Mutating a minibinder against a jacalin-type lectin domain

The target was a jacalin-type lectin domain-containing protein from leotiomyceta: MTPLKTGTKAIVTNSDKGGSSGTAFTLTDNKIAVKKITVWVDNGSGGYSDRKLVKAIKLDWTDGKERERGNKTGTSYSFEFDDNEKVDSLDLWTGDRVDRIKLTTDGGRTFDHGGMDYTGGKGGTKHSEEVGNGILLGFDGRADSNELISLGAVFKEDSD

The starting design was a 70-residue minibinder: MLTPEEKEKQANRKKIVALEKEDKELEELLEAVEAKGGKKPSPATDMLIDKIGIAQLKIRYKIKKYAAKL

Backbone model:
Amino acid sequence: MTPLKTGTKAIVTNSDKGGSSGTAFTLTDNKIAVKKITVWVDNGSGGYSDRKLVKAIKLDWTDGKERERGNKTGTSYSFEFDDNEKVDSLDLWTGDRVDRIKLTTDGGRTFDHGGMDYTGGKGGTKHSEEVGNGILLGFDGRADSNELISLGAVFKEDSD
Amino acid sequence: MLTPEEKEKQANRKKIVALEKEDKELEELLEAVEAKGGKKPSPATDMLIDKIGIAQLKIRYKIKKYAAKL
Repeated sequence: MTPLKTGTKAIVTNSDKGGSSGTAFTLTDNKIAVKKITVWVDNGSGGYSDRKLVKAIKLDWTDGKERERGNKTGTSYSFEFDDNEKVDSLDLWTGDRVDRIKLTTDGGRTFDHGGMDYTGGKGGTKHSEEVGNGILLGFDGRADSNELISLGAVFKEDSD
Repeated sequence: MLTPEEKEKQANRKKIVALEKEDKELEELLEAVEAKGGKKPSPATDMLIDKIGIAQLKIRYKIKKYAAKL
């Protein structure tokens, strides 16, 4: 699904990157920014057991909401945005699964986790997300009981 | 008097307005469901939130398709 804006909301919705199996989910808010991202990295299930994947994602929003999808196994990693810290870039590496997520911020910080070392530093195909005005609102995607299948980032856009 | 091309674009704009109204109605429903569900919604409420969100994505995709024809 390609990124799109709607008039009154000014939201950038990136198309899902990854596989087409599992059940669709929306971990998004149209207004409230994400405060904290947590991902779990572990070996995949079945035919993916030979590589590390981003298995699960949990989001905490600035209003205290929290929601999660995927299978929380392996090692968790978290990133908490500072006040007014914005995303400069967000990249997803995917094939039929989500291999790696990397974001950088205007605070000079980087969050970069996934199956980098197993595949010579990369897994899957790199997709650069459109980051709008840099305020992360969440992710859409697909998951099943074993792991995340796909993700697409959702960002706010300027409404000056 | 509108040309056929102008009539088609006007029809597409009307479709976009109708879809934006539907999206707004779903947004209001989503906000109500989230308010009842609290910060950590039950599994059933969590699934309902997903379904409303997915319906909004489909509407927004249709809006993009019509907007490309303007």

The site lay mainly on the target's strands around residues 24–28 and 64–69, together with neighbouring loops. The binder met it with two helices and the loop between them. All structures and effects described here were computed, with the predicted interface as the basis for judgment, and none was measured. Each mutant was made from, and compared with, the best design so far, called the baseline.

1. E34→R + G53→F improved the modelled interface. In helix 1, E34 had sat near the like-charged target D29, whereas arginine hydrogen-bonded to target T28 and N30 and packed against residues 28–30. In helix 2, glycine had only grazed target T26, whereas phenylalanine lay against F25, T26 and D140. Relieving repulsion and filling a gap could both have helped, but the pose also shifted, and neither mutation was tested alone. Both entered the baseline.

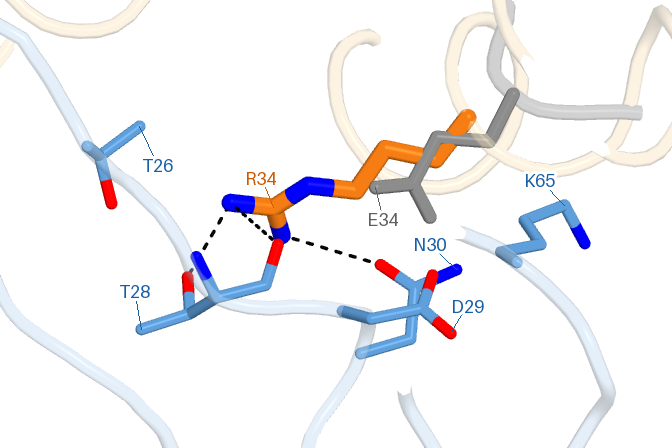
E34→R near target T28, D29 and N30, with the old side chain gray, the new one orange and target residues blue. Each close-up shows one of several predicted models, with close polar atoms joined by dashes; some don't hold up in repeat predictions, and the text doesn't count them.

2. A35→Y, in helix 1, made the design far less likely to bind, by the model. Alanine had made only glancing contact with target K65, and the tyrosine mutant could not be placed reliably on the target. There may have been too little room for a ring. A35 stayed.

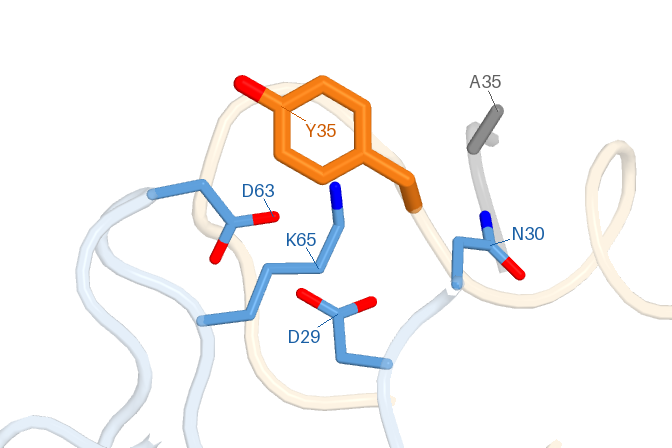
A35→Y superposed on the baseline pose, near target D29, N30, D63 and K65.

3. With A35→I, computed binding went down. Isoleucine merely brushed target N30 in place of K65, although binder K39 regained a contact with target G64. Both larger residues had now fared worse than alanine, suggesting that this position suited a small side chain. Alanine was again retained.

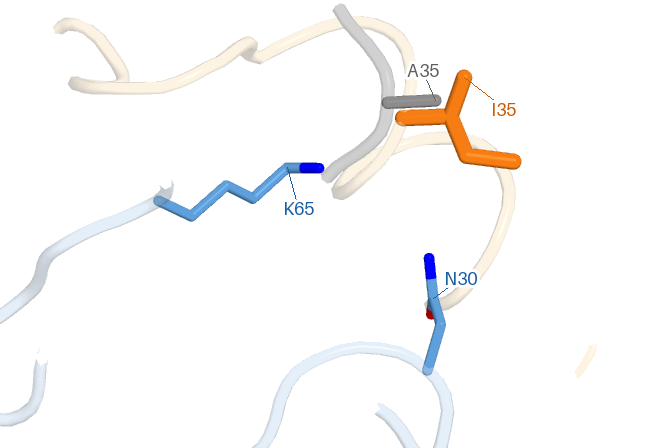
A35→I beside target N30 and K65.

4. L57→K, in helix 2, raised computed binding. Leucine had scarcely reached target A24, while lysine packed against target T13 and D140 and formed a salt bridge with D140. A long side chain with a positive tip plausibly suited this acidic spot. The pose shifted too: binder R34 exchanged its hydrogen bonds to target T28 for a salt bridge with D63 and packing on K65, and binder E31 paired with target K31. This mutant became the baseline.

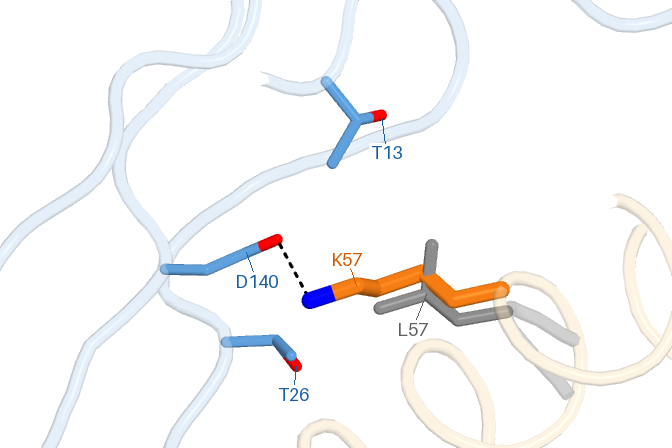
L57→K with target T13, T26 and D140, the old binder superposed on the new pose.

5. The modelled interface deteriorated sharply with F53→V. The ring had by now settled over target T26, T28 and N30, and with valine no dependable pose emerged. A short, branched side chain probably could not cover that surface, although size alone was an incomplete explanation, since the starting design had docked with glycine here. F53 was kept.

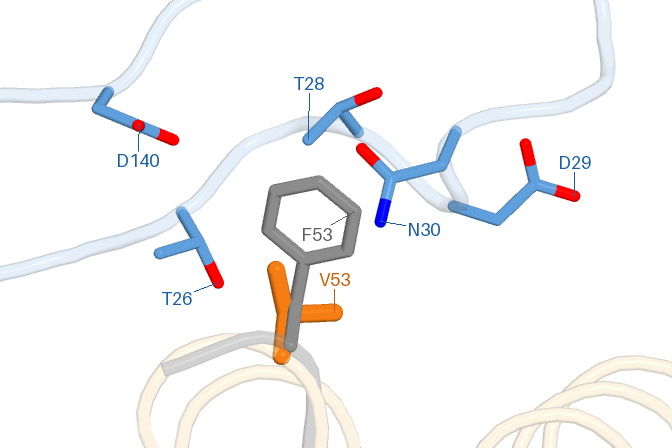
F53→V among target T26, T28, D29, N30 and D140.

6. G37→K, in the connecting loop, sent computed binding steeply down. Glycine had made a backbone hydrogen bond to target K65, but the mutant's placement was uncertain. The loop may have needed a conformation open mainly to glycine, and lysine would also have brought positive charge toward target K65 and R67. The baseline was unchanged.

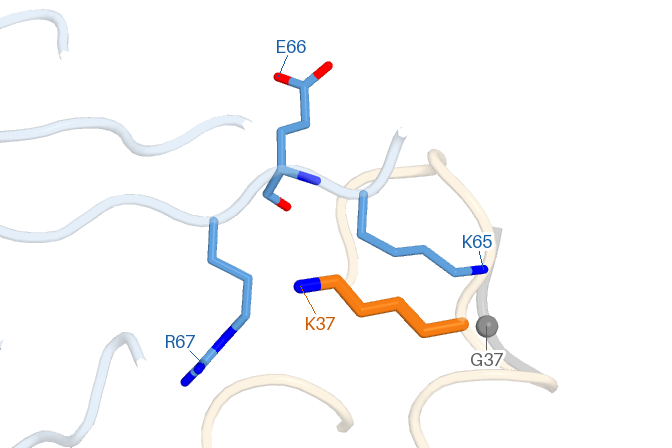
G37→K overlaid on the baseline pose, beside target K65, E66 and R67.

7. D46→Q, in helix 2, left the design much less likely to bind, by the model. Aspartate had formed salt bridges with target R67 and R69 and a backbone hydrogen bond with R67. Glutamine gave no trustworthy complex, probably because a neutral amide could not balance the two arginines. D46 remained.

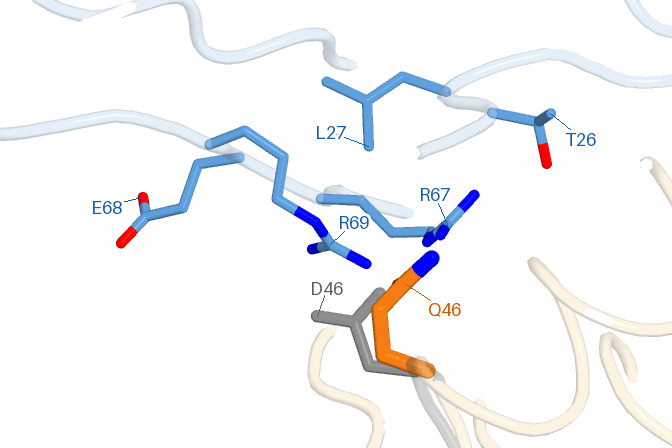
D46→Q superposed on the baseline pose, near target R67, E68 and R69.

8. After E27→D, in helix 1, the modelled interface deteriorated greatly. Glutamate had packed against target N30, while the shorter aspartate hydrogen-bonded to it and formed a salt bridge with target K9. These apparently favorable contacts did not explain the outcome, showing that added polar contacts need not mean a better design. The mutation was dropped.

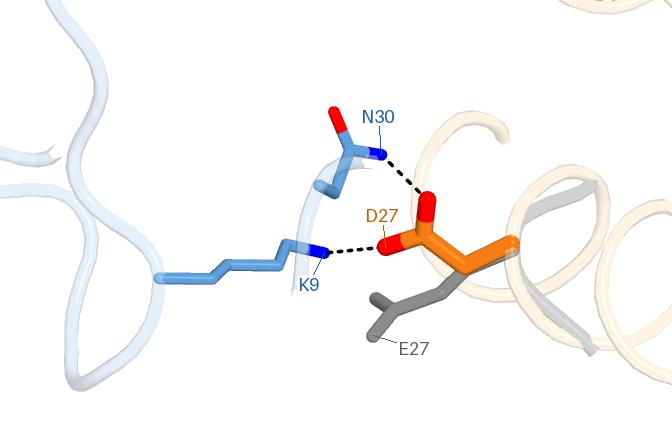
E27→D with target K9 and N30.

9. Computed binding fell a long way with R34→D + F53→M. Arginine had packed on target I32, W61 and K65, paired with D63 and made a backbone hydrogen bond to K65. Aspartate kept the K65 packing and formed a salt bridge there, but put negative charge near target D29, as the original glutamate had. Methionine still covered target T26 and T28 but missed N30. The binder's loop also lost the hydrogen bonds from G37 and G38 to target K65 and the salt bridge from K40 to target E68. Renewed repulsion was a plausible cause, though the two mutations could not be separated. Neither was adopted.

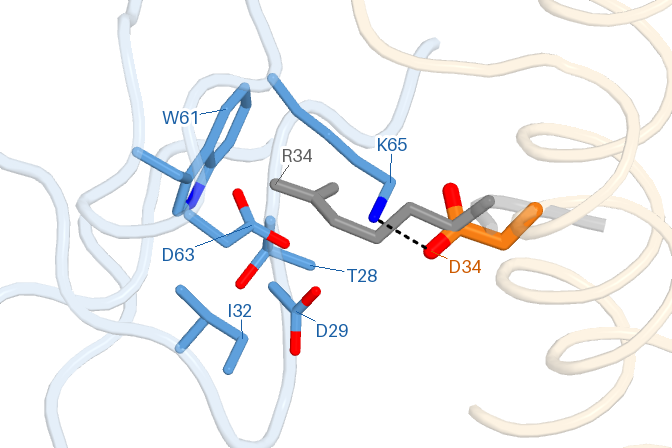
R34→D among target D29, I32, W61, D63 and K65.

10. D46→N + K57→R, both in helix 2, made binding far less likely, by the model. No pose was convincing enough to show what replaced the salt bridges from D46 to target R67 and R69, or from K57 to target D140. Arginine preserved the charge at 57, whereas asparagine removed it at 46. The glutamine result made that lost charge the likelier cause, without clearing R57. The baseline stood.

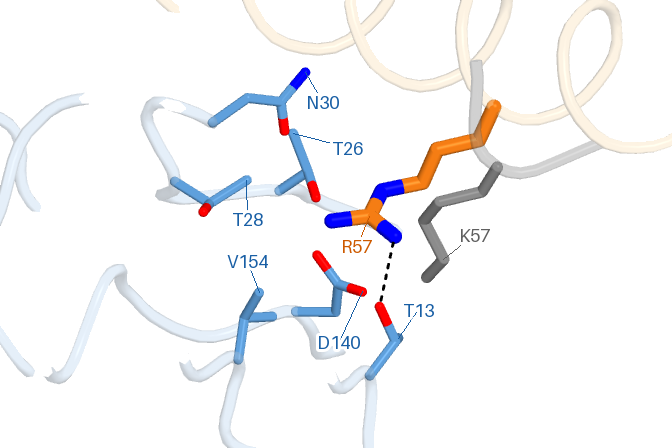
K57→R near target T13, T26, D140 and V154.

11. With K40→I in the loop + Y61→A in helix 2, the modelled interface deteriorated severely. Isoleucine still packed on target E66 but could not keep lysine's salt bridge to E68, and alanine lost tyrosine's contact with target L4. Binder K39 gained a salt bridge to target E66, while binder D50 and I54 each lost a contact with target T26. Either the lost charge or the lost ring might have mattered, and both mutations were discarded.

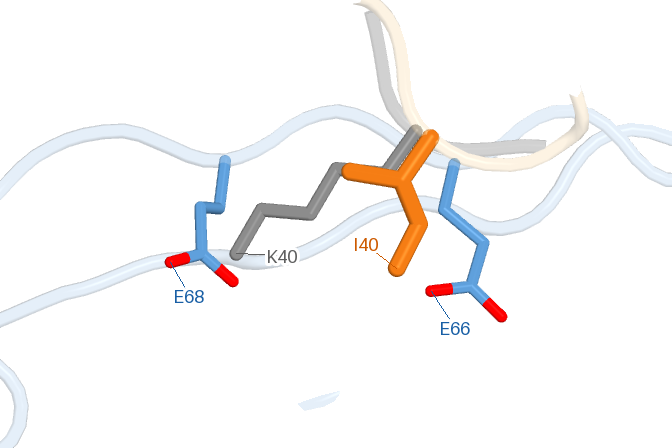
K40→I beside target E66 and E68.

12. I49→L, in helix 2, made the design more likely to bind, by the model. Both isomers packed against target R67, so the contacts did not account for the gain. Leucine generally suits a helix better and may have fitted the arginine's aliphatic stem more comfortably. It joined the baseline.

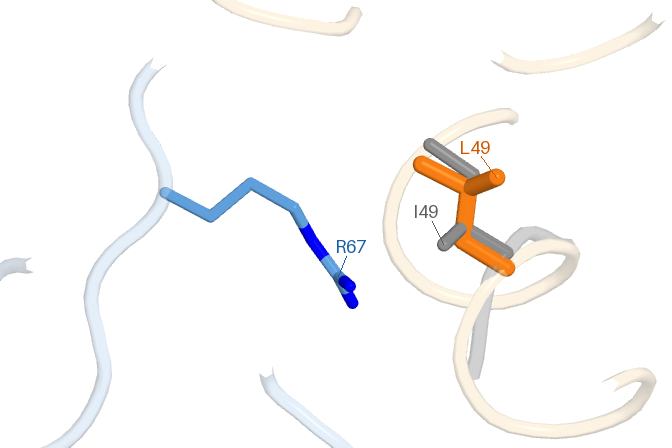
I49→L next to target R67.

13. E31→D, in helix 1, left computed binding about the same. The salt bridge to target K31 survived, and binder E27 formed another to that lysine, but aspartate lay close to the like-charged target D29. These effects may have cancelled. E31 was retained.

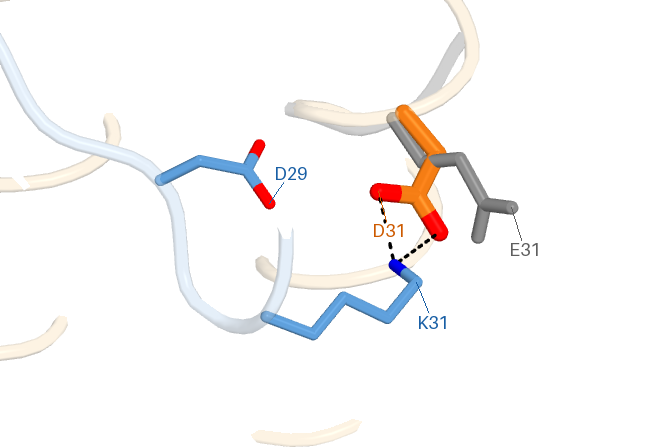
E31→D with target D29 and K31.

14. L30→Y in helix 1 + L49→D in helix 2 drove computed binding far down. Binder L30 had lightly touched target D29 and N30, and L49 had rested on target R67. The mutant had no well-defined position on the target. Tyrosine may have crowded the target loop, or aspartate may have sacrificed nonpolar packing while adding charge near binder D46 and D50. The cause remained unresolved, and both leucines stayed.

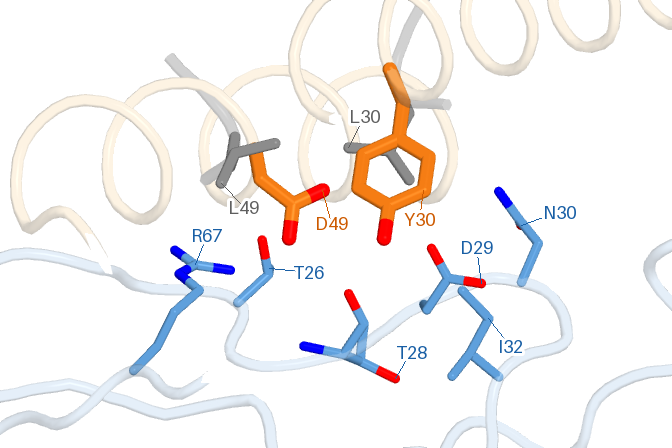
L30→Y + L49→D overlaid on the baseline pose, near target D29, N30 and R67.

15. The modelled interface held roughly steady with I63→R, late in helix 2. Isoleucine had packed on target T6, while arginine made no lasting target contact, suggesting that this packing contributed little. The baseline kept I63.

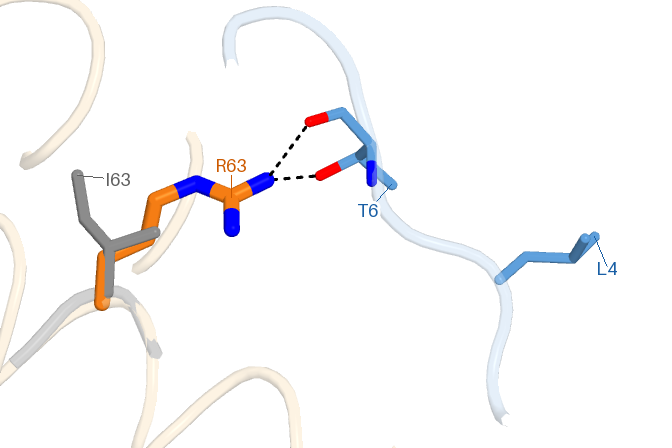
I63→R near target L4 and T6.

16. M47→D, in helix 2, was about as likely to bind as the baseline, by the model. Both side chains only skimmed target R69, and the acid formed no salt bridge, presumably because it lay too far away. It was not carried forward.

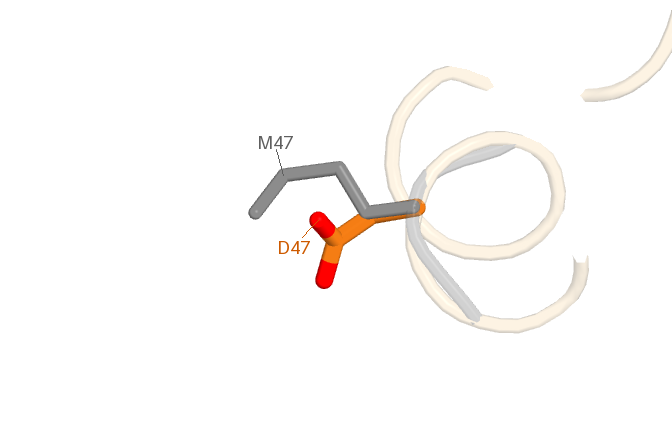
M47→D, with no target residue close enough to be drawn.

The best design overall was mutant 12, carrying E34→R + I49→L + G53→F + L57→K. Its interface was predicted with confidence, and its computed binding was far above that of the start.

Its sequence was: MLTPEEKEKQANRKKIVALEKEDKELEELLEAVRAKGGKKPSPATDMLLDKIFIAQKKIRYKIKKYAAKL

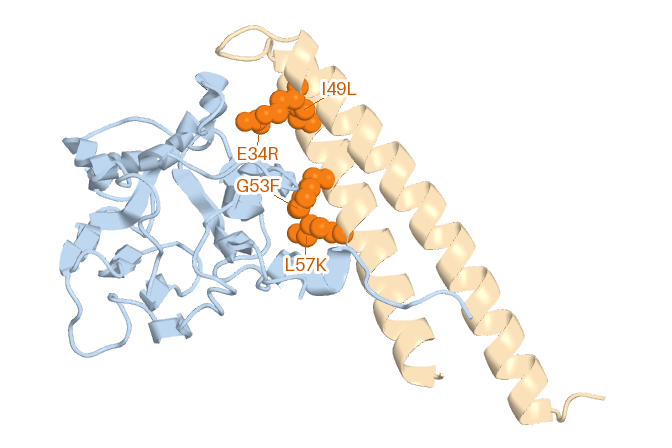
The final complex, with the target pale blue, the binder pale orange and side chains that differ from the start as orange spheres.

For this target, the predictions favored matching charges across the site while covering its strands with nonpolar side chains. Binder D46, alongside the untested D50, supplied acids for target R67 and R69, and K57 supplied a positive charge for target D140. Leucine was preferred at 49, against target R67, and phenylalanine at 53, over target T26 and T28. Arginine at 34 reached target D63 and packed by W61, though it was never tested alone. The binder's loop ran along target K65–E68, with glycine favored at 37 and K40 pairing with target E68.

The predictions argued against neutralizing binder position 46, enlarging A35, replacing G37 with lysine, shortening E27 or reducing F53 to valine. Less certainly, because the evidence came from paired mutations, they discouraged an acid at 34 or 49, tyrosine at 30, and losing K40 and Y61 together. Binder positions 31, 47 and 63 tolerated the substitutions tried but gained nothing from them.